# Varying a minibinder against superoxide dismutase

The target is superoxide dismutase from Gammaproteobacteria.

Target sequence: MHFILPLLPYSYDAMEPFIDRKTMELHHTKHHQTYINKTNETLVELPSFTNLTIEELIKKINSLPEDKKTLLRNNAGGHINHTLFWSFLKKQTILHGNLKKAIEKKFNNIEIFKMEFEKHAINRFGSGWIWLIKNSNNELLITSTGNQDNPLMEKEIIGFNNSGYPIIGLDVWEHAYYLKYQNRRLDYVKAFWNILNWDEAELRFNHSITI

Starting binder: QPHLTPEEAARLIVLLNARIAVLQGQIEAAKEALMAKMARPGLGKRQRSQIQEDFFDRLEELEEQLEDATQRRDGL

Structure prediction before any mutation:
Amino acid sequence: MHFILPLLPYSYDAMEPFIDRKTMELHHTKHHQTYINKTNETLVELPSFTNLTIEELIKKINSLPEDKKTLLRNNAGGHINHTLFWSFLKKQTILHGNLKKAIEKKFNNIEIFKMEFEKHAINRFGSGWIWLIKNSNNELLITSTGNQDNPLMEKEIIGFNNSGYPIIGLDVWEHAYYLKYQNRRLDYVKAFWNILNWDEAELRFNHSITI
Amino acid sequence: QPHLTPEEAARLIVLLNARIAVLQGQIEAAKEALMAKMARPGLGKRQRSQIQEDFFDRLEELEEQLEDATQRRDGL
């Protein structure tokens, strides 16, 4: 199986002025493509893993030969993270539905949820991702993962407290925001609330209930 | 990763931390170079775009190496 770069359902300027067109173009066409290329290269030597979806593959990293674990953790992780990320972006959506009720129950209101998410984003030293997840205990949690780790990866790799089904994710690697925001990570994170696809988040939350 | 003795792992951690620090310094240098190039007078739109693309490529390369070194260290 060769993974391919997913087409975006919007133009590269669709998230302006919150994510600049140049970052969207380079992030998708070069950065995400590089993760795909390196994943496919590694899989050439792994015939028993070539028919897996990207989600299935990252759930099986501990089953890989030792010399391939780090390569696929990074590159397959990068591929799924960015595939998800593009689906999390859409202007002019609002929190609604079952996710709204769950956020209110866990965090009291959306503004407290946003503040807690922003705190996690600022307090993450180094590069990585900030997530809202549904864990195996049916709890909504805000968590973060380093590098290209994803909450769907095995608990032994990413830690029990970081494991779950991703509902929302935000890339906080500097390449994701530096051209527009430089060192102002918080401004980037606050801008995210204007382009978060709450319709996708609701769909994913409802799926997490059924699994 | 092959099994390492505790002493070999500790030594490798020291080397990987040193490499991580070098890569972090190179990322900061790339940021400084971007700012310097973008500050040049008389830049057209095409020149600005190329400077940004070159920076993104360099940053991606350095972030990838930093990512690899960090994951290797954390696996020890």

Every structure and outcome here is predicted by computation, and none is measured in an experiment.

## K31G/L66R

What happens when the binder takes K31G in helix 1 and L66R in helix 2? The pair is predicted to strengthen binding greatly and is carried forward. K31 gives up its salt bridge to target E174 and its packing against Y178. R66, replacing a leucine with no lasting contact, now pairs with E174 and lies against G126, while binder I27 reaches Y178. Either replacement, or both, could supply the gain.

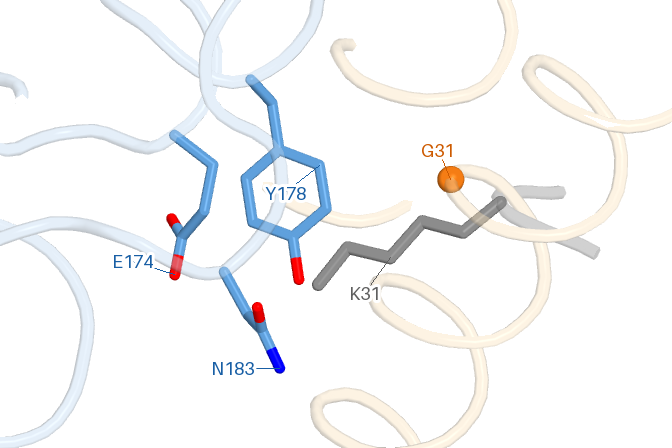
K31G beside target E174, Y178 and N183, with the old side chain gray, the new residue orange and target residues blue. Each close-up shows one of several predicted models, with close polar atoms joined by dashes; the discussion ignores those that don't recur across predictions.

## L59H/E67Q

How does helix 2 take L59H/E67Q? It ranks far below the best design so far. H59 still meets target E174 but loses H175, and Q67 keeps W173 while trading N147 for N74. Binder I27, L34 and R66 lose packing too. A polar ring may suit position 59 poorly, though the pair cannot establish that.

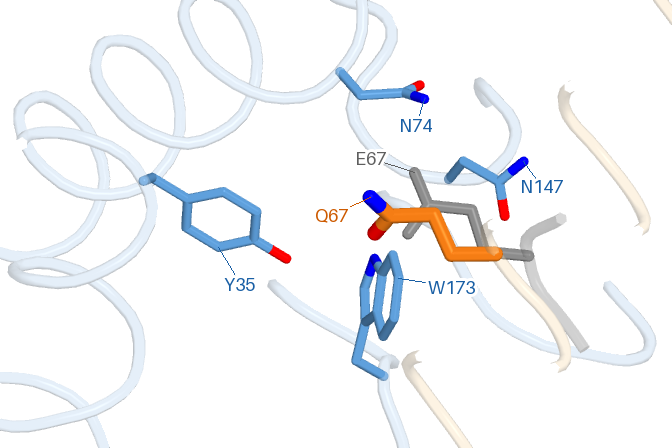
E67Q among target Y35, N74, N147 and W173.

## F55M/E63D

What about F55M/E63D, also in helix 2? This is predicted to destabilize the complex severely, leaving no reliable placement for the binder. F55 ordinarily rests on target Y178 and L179, while E63 hydrogen-bonds to the backbone of E174 and H175. Aspartate, one carbon shorter, may fail to reach that backbone.

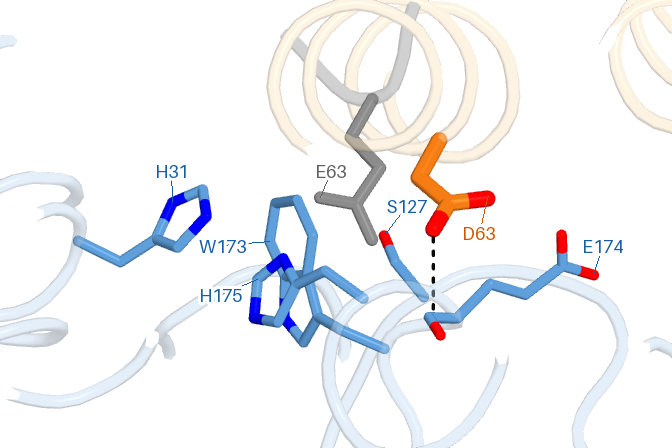
E63D near target W173, E174 and H175.

## F56I/E63Y

Where does F56I/E63Y rank? Far lower, with the bound arrangement uncertain. Isoleucine removes the binder's ring against target L26 and H175, and tyrosine puts a bulky ring in place of the hydrogen-bonding carboxylate at 63. Either could plausibly spoil the fit.

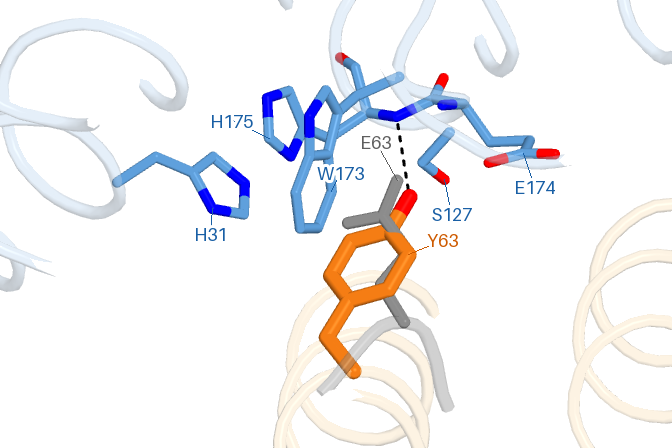
E63Y near target W173, E174 and H175.

## F55R

What does F55R do on its own? It is predicted to weaken binding sharply. The phenylalanine covers target Y178 and L179, whereas arginine finds no steady partner. New contacts from binder E28 and A30 do not compensate, suggesting that this patch needs a nonpolar side chain.

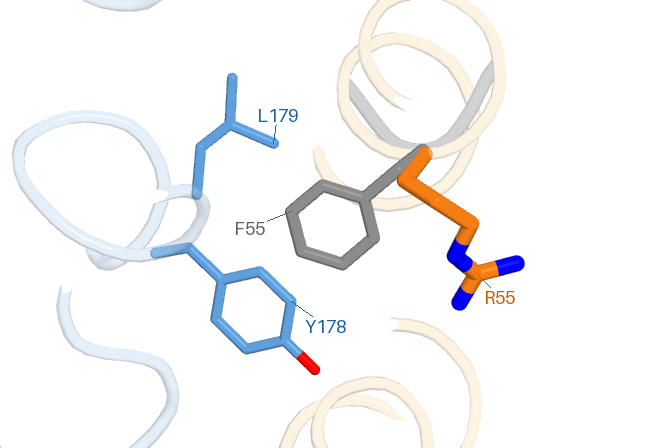
F55R beside target Y178 and L179.

## G31W/L59N

How does G31W/L59N, one replacement in each helix, fare? Predicted binding is greatly diminished, and no trustworthy arrangement emerges. Tryptophan may crowd the space where G31 only grazes target Y178 and Q182, and asparagine may be too polar to reproduce leucine's packing against E174 and H175.

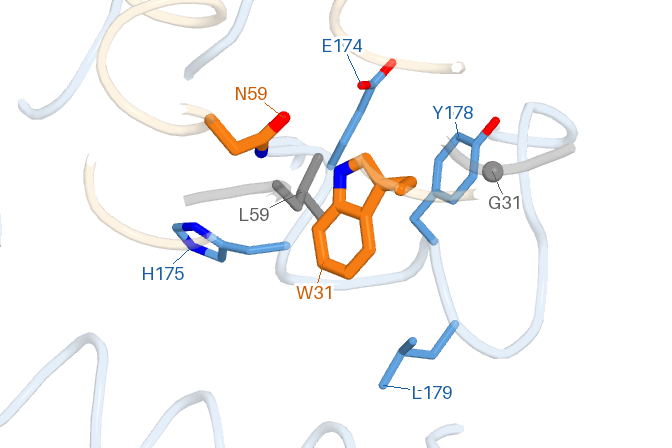
G31W/L59N with target E174, H175, Y178 and L179.

## Q24T

What follows from Q24T in helix 1? The ranking hardly moves, and Q24 stays. Glutamine lies against target F125, while the shorter threonine keeps no regular contact, so that packing appears to contribute little.

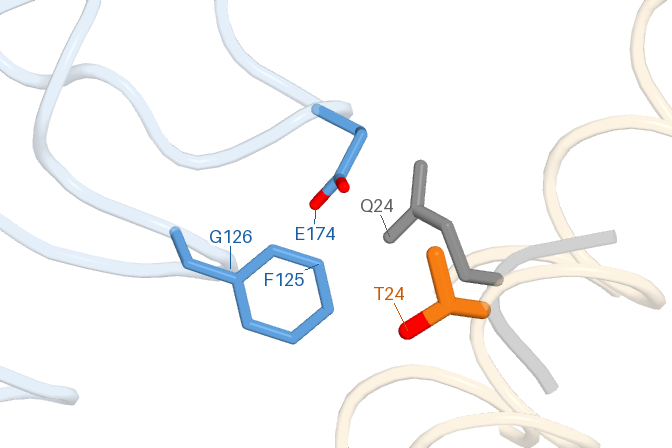
Q24T near target F125, G126 and E174.

## D57E/L59M

And D57E/L59M in helix 2? Predicted binding is about the same, and neither is kept. E57 loses aspartate's salt bridge to target K30. M59 retains E174 and H175 and adds Y178, which binder I27 releases. Position 59 seems to accept another nonpolar chain, although gains and losses might be cancelling.

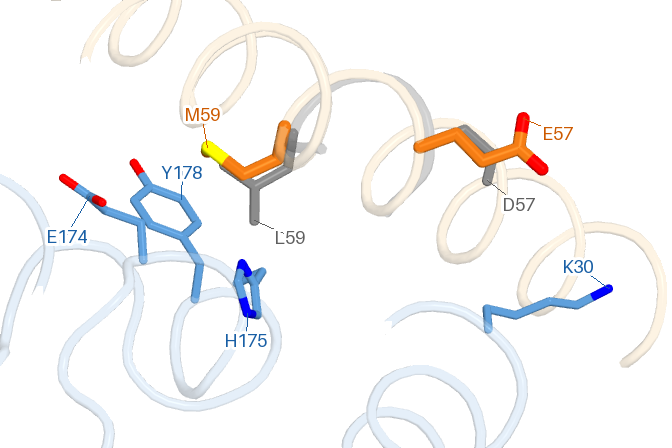
D57E/L59M with target K30, E174, H175 and Y178.

## F56W

What does F56W change? It is predicted to boost binding and joins the best design so far. Tryptophan keeps phenylalanine's contacts with target L26 and H175 and extends to H27 and H31. Binder E60 also switches from packing against H31 to hydrogen-bonding with it. This replacement stands alone and earns the credit, probably because its broader ring covers more of the histidine-rich surface.

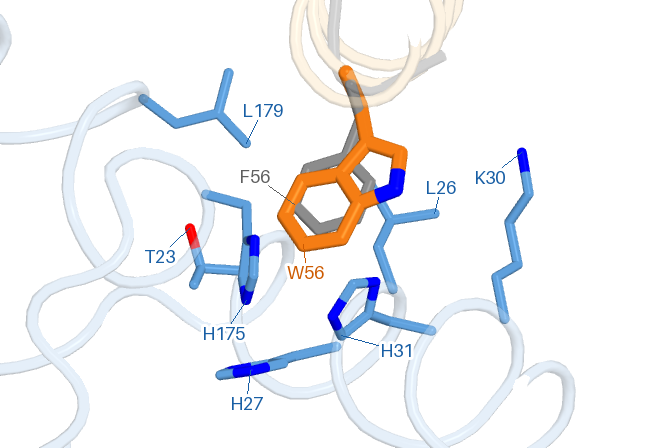
F56W among target L26, H27, H31 and H175.

## F55V/L59Q

How does the complex respond to F55V/L59Q? The pair is predicted to destabilize it heavily, and the binder cannot be placed with confidence. Valine may be too short to replace phenylalanine against target Y178 and L179, while glutamine brings a polar amide to leucine's place beside E174 and H175.

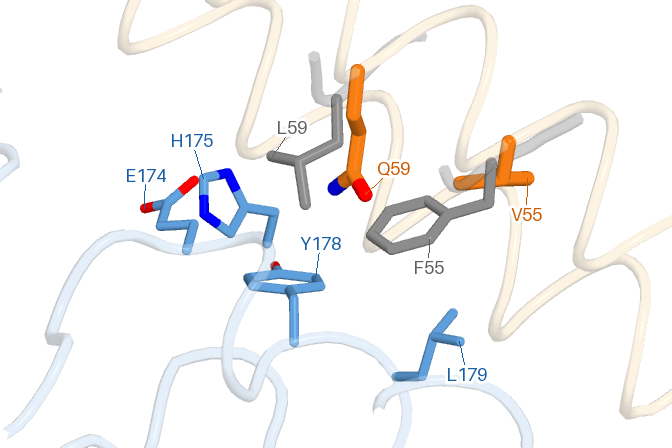
F55V/L59Q with target E174, H175, Y178 and L179.

## E28M/R66H

Which way does E28M/R66H move the ranking? The design ranks lower. Binder position 28, in helix 1, only brushes the target with either residue. H66 loses arginine's salt bridge to target E174 and merely skims G126 and S127. That lost charge pair is the likelier cause, despite a new hydrogen bond from binder T70 to target N147.

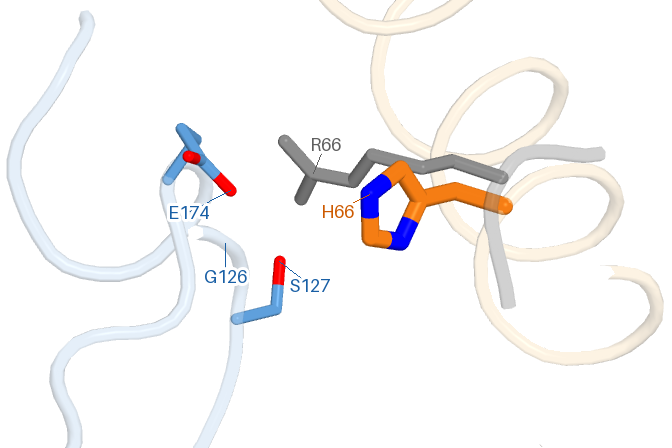
R66H near target G126, S127 and E174.

## L59N/Q71F

What comes of L59N/Q71F in helix 2? This round is predicted to weaken binding greatly. N59 scarcely reaches target E174 and H175, and F71 exchanges a hydrogen bond to target N74 for packing against target T70. A polar residue at 59 again accompanies a large loss, but never without a second replacement.

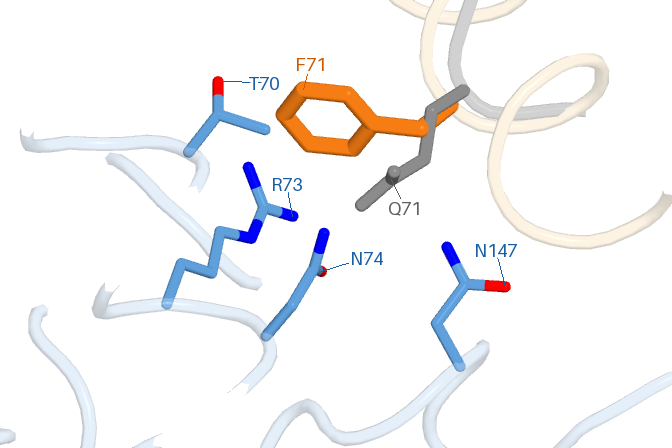
Q71F beside target T70, R73, N74 and N147.

## E60T/E67A

What if two helix 2 glutamates change, in E60T/E67A? The pair is predicted to stabilize the complex and is carried forward. T60 trades a hydrogen bond to target H31 for packing against H175. A67 keeps W173 and hydrogen-bonds to N147 through its backbone. Binder R66 gains a hydrogen bond to target S127, though binder I27 and Q71 lose contacts. Smaller, uncharged side chains may let the helix settle more comfortably.

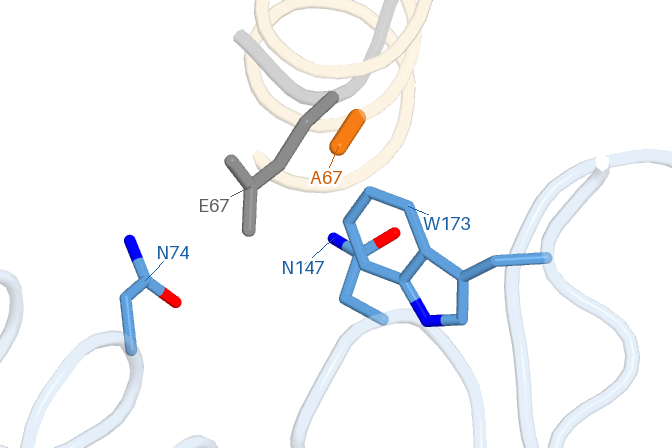
E67A beside target N74, N147 and W173.

## M35Q/E53D

How does M35Q/E53D compare? It ranks about level and is not kept. In helix 1, Q35 preserves the packing against target Q182 and adds a hydrogen bond. In helix 2, D53 holds the salt bridge to K22 but loses L26. These effects may be small or may offset each other.

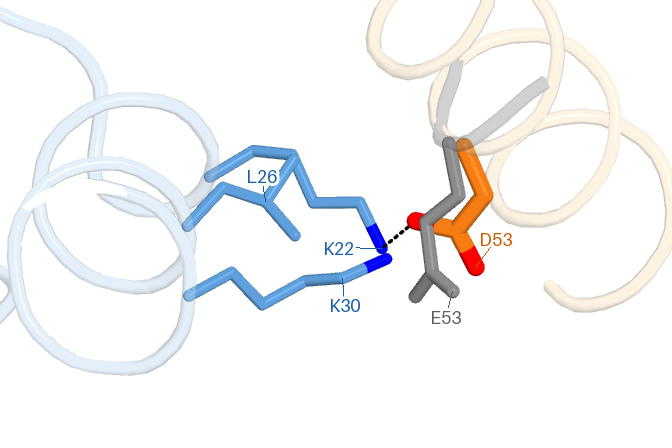
E53D near target K22, L26 and K30.

## E28N/F55M

What is the effect of E28N/F55M? Predicted binding is essentially unchanged, so the best design so far stands. N28, like glutamate, only grazes target Y178. M55 keeps L179 but releases Y178, which binder I27 picks up. Methionine's acceptability here points to E63D as the likelier problem in F55M/E63D, although the surrounding sequences differ.

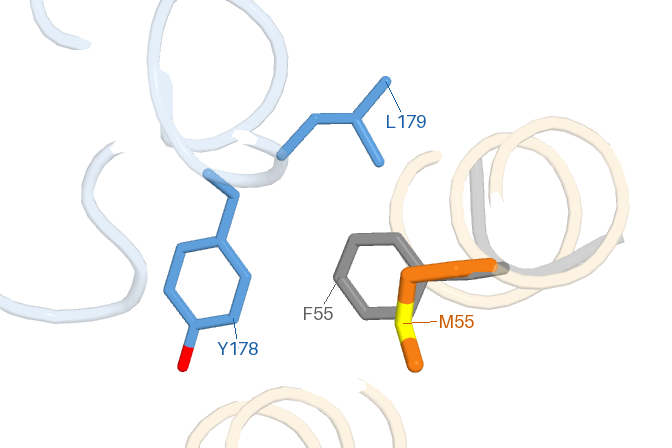
F55M beside target Y178 and L179.

## What this target wants from a binder

The best design overall carries K31G/F56W/E60T/L66R/E67A and ranks far above the start, with a confidently predicted interface.

Final binder: QPHLTPEEAARLIVLLNARIAVLQGQIEAAGEALMAKMARPGLGKRQRSQIQEDFWDRLTELEEQRADATQRRDGL

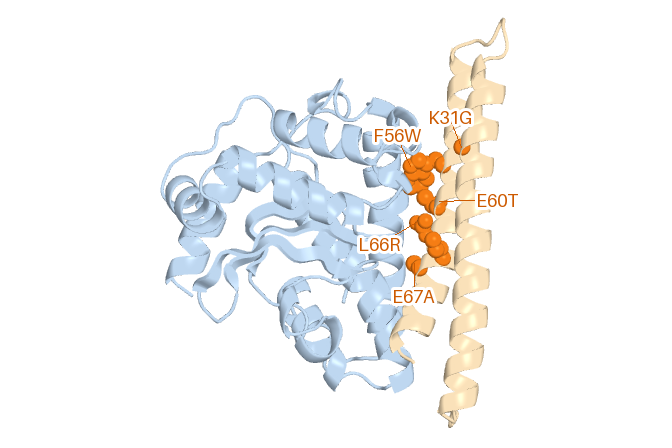
The whole final complex, with the target pale blue, the binder pale orange and side chains that differ from the start as orange spheres.

The predictions favor an interface carried by binder helix 2. At 56 they prefer tryptophan, spread over target L26, H27, H31 and H175. At 55 they favor a sizeable nonpolar residue, phenylalanine or methionine, beside Y178 and L179, and at 59 leucine or methionine against E174 and H175.

Around that core, they favor glutamate at 63 to hydrogen-bond with the target backbone. They also favor two combinations tested only as pairs: arginine at 66, bridging to target E174, with glycine at 31, and small, uncharged threonine and alanine at 60 and 67. Binder positions 24, 28, 35, 53 and 57 appear more forgiving.

The clearest thing to avoid is arginine at 55. On the less certain evidence of paired replacements, the predictions also discourage polar residues at 59, valine at 55, isoleucine at 56, aspartate or tyrosine at 63, and histidine at 66.